# Tuning a minibinder against a FeoA domain, step by step

The target was a FeoA domain protein, from a family associated with ferrous iron uptake in bacteria. The binder was an 84-residue miniprotein.

Target sequence: MNNNSNEKHEHMNSEEDSSSGSAFPLTFASEGQKVRIVALKGGRGFQERLISMGFNAGDEIEIVQSRQQGSVLVASEGGRYILGGGMAQKIMVVQI

Starting binder sequence: PLSREELKRLIAEGYREAYGPDVRYVGDDDFDEDLLRDVRAFRRAAREARRLERAGRLRRAAGSPRNYRYYRAALRFLRRLRRQ

Modelled complex:
Amino acid sequence: MNNNSNEKHEHMNSEEDSSSGSAFPLTFASEGQKVRIVALKGGRGFQERLISMGFNAGDEIEIVQSRQQGSVLVASEGGRYILGGGMAQKIMVVQI
Amino acid sequence: PLSREELKRLIAEGYREAYGPDVRYVGDDDFDEDLLRDVRAFRRAAREARRLERAGRLRRAAGSPRNYRYYRAALRFLRRLRRQ
Repeated sequence: MNNNSNEKHEHMNSEEDSSSGSAFPLTFASEGQKVRIVALKGGRGFQERLISMGFNAGDEIEIVQSRQQGSVLVASEGGRYILGGGMAQKIMVVQI
Repeated sequence: PLSREELKRLIAEGYREAYGPDVRYVGDDDFDEDLLRDVRAFRRAAREARRLERAGRLRRAAGSPRNYRYYRAALRFLRRLRRQ
């Protein structure tokens, strides 16, 4: 159970779109931002690998560092992971 | 010629040097594109780091110990890659 529901209310400029805003690829998330995964767009092998590491729809992750045109360092309950830029493009998230 | 597994290992080693041993590099089924992006990113960072190092400015230009470590890791990655 994630405990970030009050952050959704405080984070949005529009009350109607606090948690249901447009999903975007993880590559566009900013350092320090917290996001929730809404979809994994890759093939089955990609999805199964990420799910086994704790990256599933509904999971919350934090962007620790993001390199332009490079990999993204994220933090989750399972640890810290470097996701390649192509992989990050296949992980759809919403800001929380 | 460098196998996919050898390249993944070199990239993972670069990331561990840049961010510490507790970081996992996630390779995947469509990995050729991801591997090439990582190689390009390390090569770009190494090229920039070399330019800054020659000017005596690398540590200052990095702005933080973490960024300095990343530049250093990229330089070592490039040297390892060229030995292949």

The site centered on the target strand running from R80 to L83. Around it lay hydrophobic M53, L73 and M87, polar Q65, Q69 and S71, and positively charged R49, R67 and K90. All structures and binding effects here are model predictions, and experiments might show otherwise.

## Step 1: D30E and R37G

Binder D30, in a loop, had no steady target contact, while R37, in helix 2, rested on target G85. With both changed, the design was expected to bind about as well as the start, which remained the best design so far. Neither new residue held a contact, suggesting that the arginine's touch contributed little.

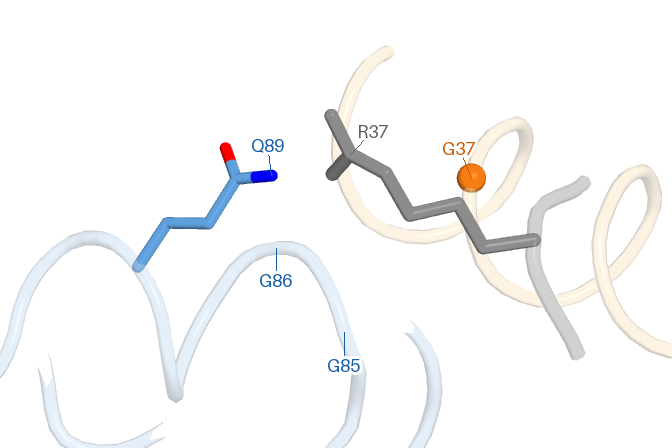
R37G near target G85, G86 and Q89, with the old side chain in gray, the new in orange and target residues in blue. In every panel, a dashed line is a polar contact in that particular model; the text counts only contacts that most of the models share.

## Step 2: D30E

This time the uninvolved binder D30 was lengthened to glutamate on its own. Predicted binding was essentially unchanged, and the start was retained. E30 only grazed target G43 and K90, probably too loosely to matter.

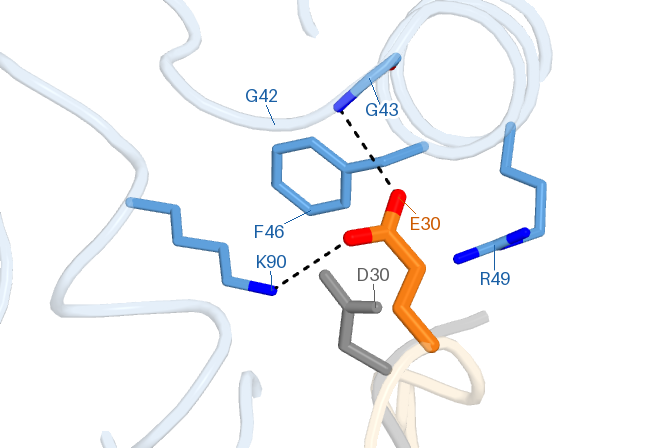
D30E with target G42, G43, F46, R49 and K90.

## Step 3: F31T

Binder F31, in the same loop, had no lasting contact with the target. The threonine version was expected to be a weaker binder and was dropped. T31 made no contact either, but binder Y15 and D38 lost their hydrogen bonds to target S71, and binder G27 lost its bond to target R49. The effect was perhaps indirect, through the shape of the loop.

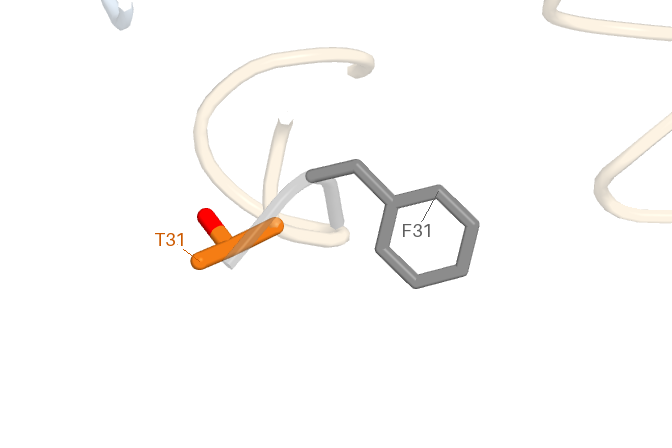
F31T, with the old binder laid onto the new pose and no target residue close enough to draw.

## Step 4: D30H and Y70E

Binder D30 was free of steady contacts, and Y70, in helix 4, lay against target R67. Changing both made no real difference to expected binding, so neither was kept. H30 found no partner, E70 sat near the like-charged target E31, and binder N67 lost its hydrogen bonds to target Q65 and R67. This part of helix 4 seemed tolerant.

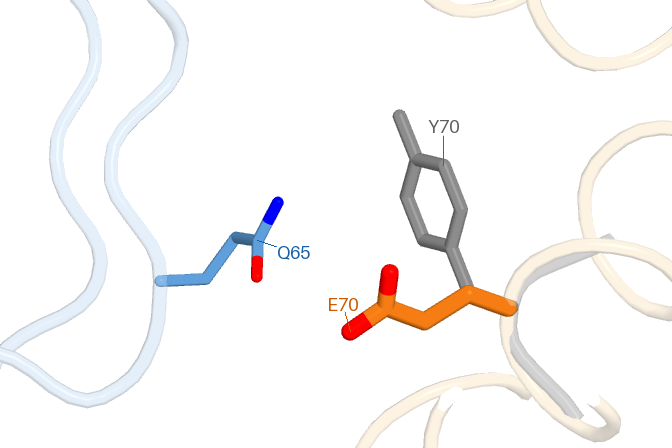
Y70E near target Q65, with the old binder laid onto the new pose.

## Step 5: Y19F and D38A

Binder Y19, in helix 1, packed against target Q65, L73 and I82 and hydrogen-bonded to target R67. Binder D38, in helix 2, bonded to target S71. The pair of changes gave what was expected to be a much weaker binder, and was discarded. No reliable binding arrangement emerged. Both removed hydrogen-bonding groups, a plausible cost that could not be assigned to either alone.

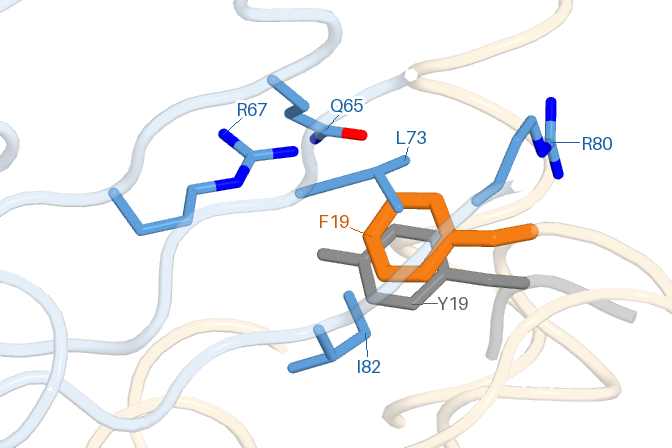
Y19F with target Q65, R67, L73, R80 and I82.

## Step 6: D22K and Y70D

Binder D22, in a loop, formed a salt bridge with target R80, and binder Y70 leaned on target R67. Here too the variant was expected to be a far weaker binder, and the start stayed in place. The model could not position it with confidence. Since an acid at position 70 had been tolerated in step 4, the likelier cause was lysine facing the positive charge of target R80.

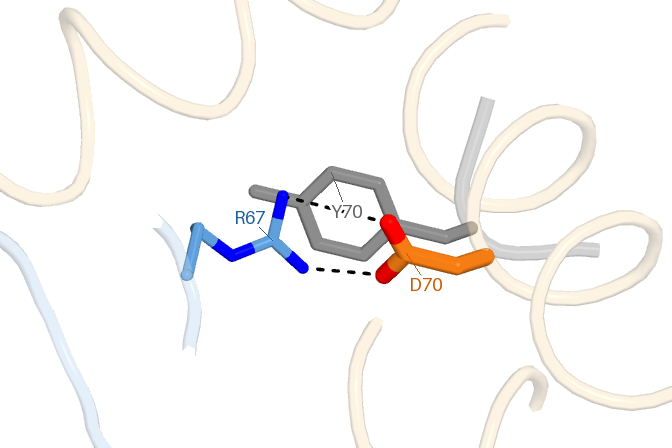
Y70D beside target R67.

## Step 7: D28E and R66I

Binder D28, in the loop after strand 1, paired with target R49 and touched target M87. Binder R66, in helix 4, packed on target Q65. Expected binding stayed level, and the changes were left behind. E28 kept the salt bridge and I66 kept the packing, which may have been enough, although the M87 contact and binder G27's bond to R49 disappeared.

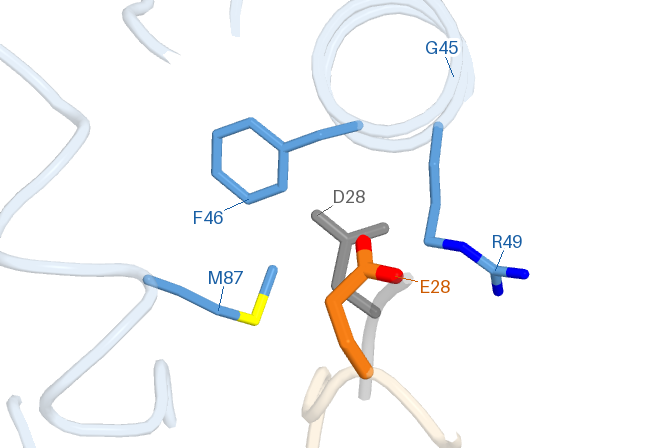
D28E with target G45, F46, R49 and M87.

## Step 8: G27P and D28N

The backbone of binder G27 hydrogen-bonded to target R49, and neighboring D28 had its salt bridge to R49 and its contact with target M87. This variant was expected to be a much stronger binder and became the best design so far.

P27 packed against R49, while N28 kept only the M87 contact. Binder D34 gained a salt bridge to target K90, and binder V23 and R66 reached target Y81 and L73, respectively, although the hydrogen bonds to target S71 were lost. Proline restricts a backbone that glycine leaves flexible, so it may have steadied the loop, but this step alone could not separate the changes.

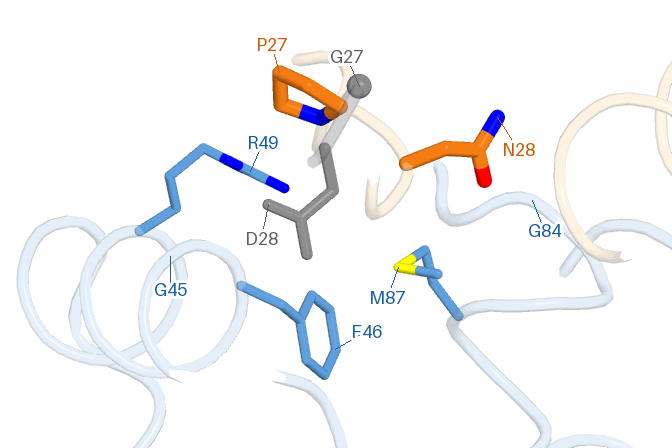
G27P and D28N with target G45, F46, R49, G84 and M87.

## Step 9: D30E and A41F

Neither binder D30 nor A41, in helix 2, had a steady target contact. Enlarging both yielded a design expected to be a weaker binder than that of step 8, so it was set aside. E30 now touched and hydrogen-bonded to target G45 and F46, and F41 met target R67 and G70, but the new packing of binder V23 and R66 vanished. D30E had been harmless earlier, hinting that the bulky ring shifted the fit.

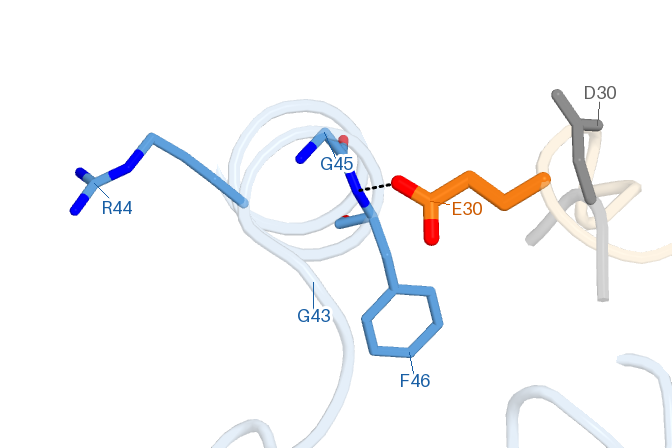
D30E with target G43, R44, G45 and F46.

## Step 10: D29E and A45L

In the best design so far, binder D29 packed on target F46 and formed a salt bridge with target R49. Binder A45, in helix 2, had no steady contact. A far weaker binder was expected from these changes, and both were rejected. E29 merely brushed target G45, F46 and R49, and L45 found no partner. The longer acid may have spoiled the salt bridge, though leucine could also have disturbed the binder's own packing.

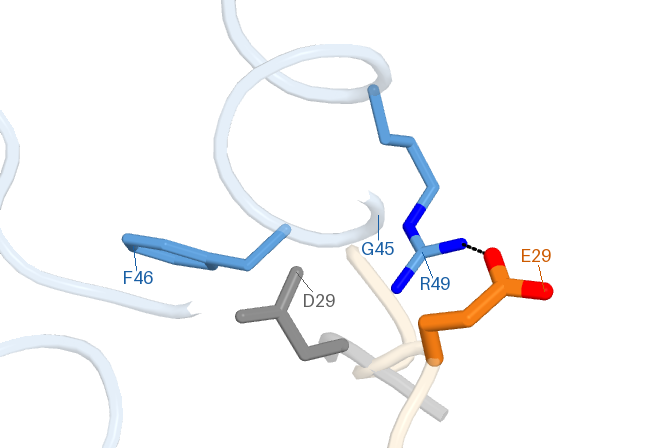
D29E with target G45, F46 and R49, the old binder laid onto the new pose.

## Step 11: N28D

Binder N28 rested on target M87. With aspartate restored, the design was expected to be a stronger binder, and it became the best design so far. D28 packed on target G86 and M87 and took over the salt bridge to target K90 from binder D34. Its charge probably suited this positive patch better than a neutral amide did. G27P was now the only difference from the start, which tied the gain in step 8 to proline.

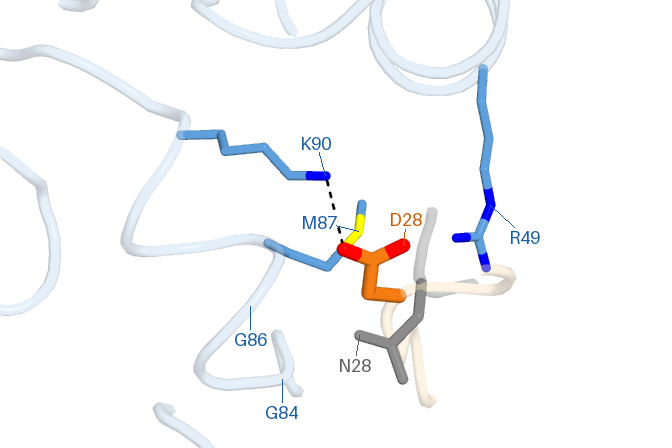
N28D with target R49, G84, G86, M87 and K90.

## Step 12: V23H and V26S

Binder V23 lay on target R80 and I82. Binder V26, in strand 1, packed against target M53, Y81 and L83 while its backbone bonded to target I82 and G84. The result was expected to be a weaker binder and was not carried forward. H23 kept its contacts and added target L73, whereas S26 retained only the backbone bonds. Lost hydrophobic packing was a likely cost, but binder D22 also lost its salt bridge, and neither change was tested alone.

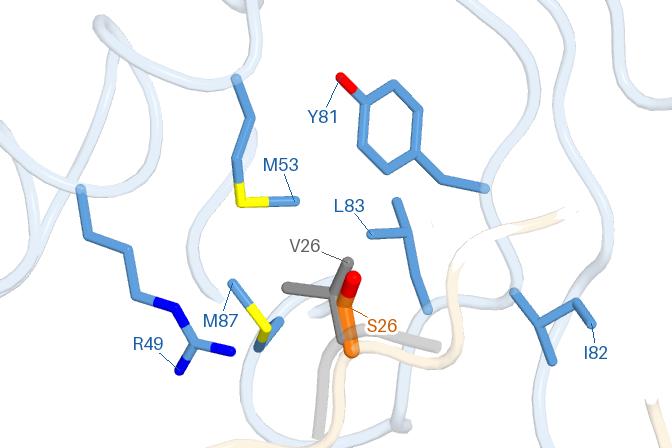
V26S with target R49, M53, Y81, I82, L83 and M87.

## Step 13: F31H and R44K

By now binder F31 touched target G86, and binder R44, in helix 2, hydrogen-bonded to target Q69. Together the changes produced a design expected to be a stronger binder, and it took over as the best design so far. H31 had no steady contact and K44 scarcely reached Q69. The contacts did not explain the gain, and neither change could be credited separately.

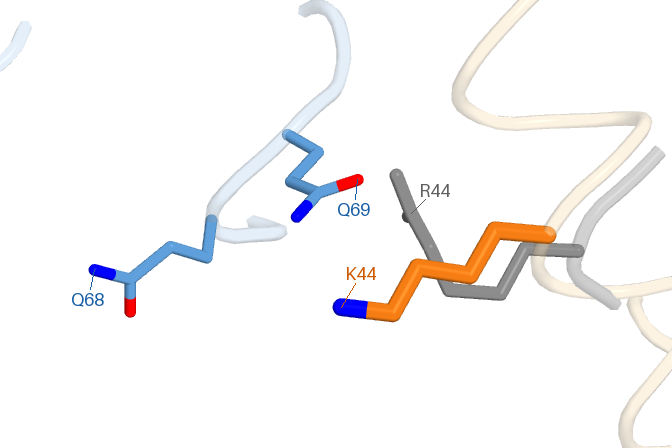
R44K near target Q68 and Q69.

## Step 14: D28V and D34Y

Binder D28 touched target M87 and paired with target K90. Binder D34, in helix 2, sat on target G84 and hydrogen-bonded to the backbone of target G85 and G86. Replacing both acids was expected to make a much weaker binder, so they stayed. V28 kept the M87 contact, and Y34 met G86 and bonded to K90. These probably could not make up for the lost backbone bonds and the salt bridges lost at binder positions 28 and 22.

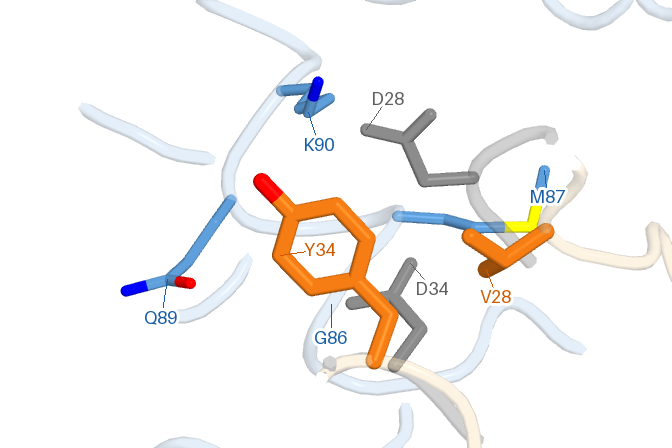
D34Y and D28V with target G86, M87, Q89 and K90, the old binder laid onto the new pose.

## Step 15: Y19Q

Binder Y19 covered target Q65, L73 and I82, hydrogen-bonded to target R67 and reached target R80 through its backbone. Glutamine left expected binding about the same and was not adopted. Q19 bonded to Q65, packed on L73 and kept the backbone bond. A ring thus seemed dispensable here, at least when the replacement could hydrogen-bond.

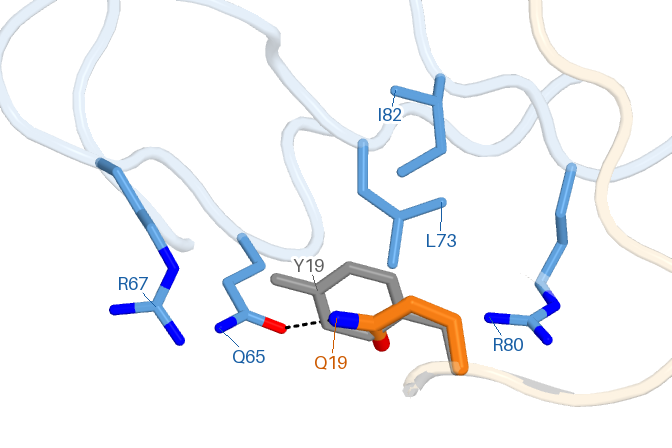
Y19Q with target Q65, R67, L73, R80 and I82.

## Step 16: Y15I

Binder Y15, in helix 1, packed against target I82. The isoleucine variant was expected to be a far weaker binder and was discarded. I15 still touched I82, but binder Y19 lost its backbone bond to target R80. The smaller, branched side chain may have supported helix 1 less well, though the contacts hardly explained so large a drop.

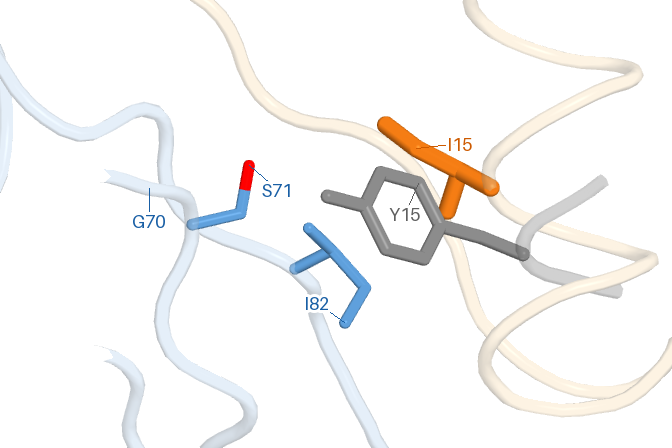
Y15I with target G70, S71 and I82.

## What the target wants from a binder

The best design overall came from step 13 and carried G27P, F31H and R44K. It was expected to be a much stronger binder than the start, and its interface was predicted with confidence.

Final binder sequence: PLSREELKRLIAEGYREAYGPDVRYVPDDDHDEDLLRDVRAFRKAAREARRLERAGRLRRAAGSPRNYRYYRAALRFLRRLRRQ

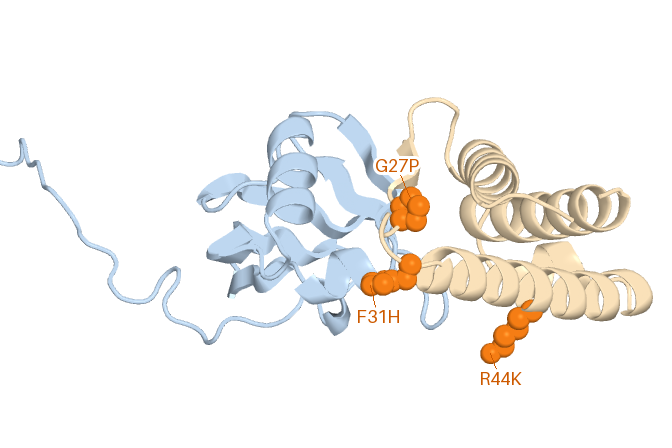
The final complex, with the target in pale blue, the binder in pale orange and side chains that differ from the start as orange spheres.

The predictions favored a binder strand, R24 to V26, whose backbone paired with target R80, I82 and G84. They favored a hydrophobic side chain at binder position 26 against target M53 and L83, followed by proline beside target R49. Tyrosine at binder position 15 suited target I82, while position 19 accepted tyrosine or glutamine.

Around that core, the favored design placed binder aspartates 22, 28 and 29 against target R80, K90 and R49, respectively, with binder D34 bonding to the backbone of target G85 and G86. Much of the evidence for these acids, and for V26, came from paired changes. Binder H31 and K44 were favored together, for reasons that remained unclear.

The predictions argued against stripping or reversing those charges, placing isoleucine at binder position 15 or threonine at 31, and, more tentatively, adding bulk to helix 2. Extra contacts alone were no guarantee of stronger predicted binding.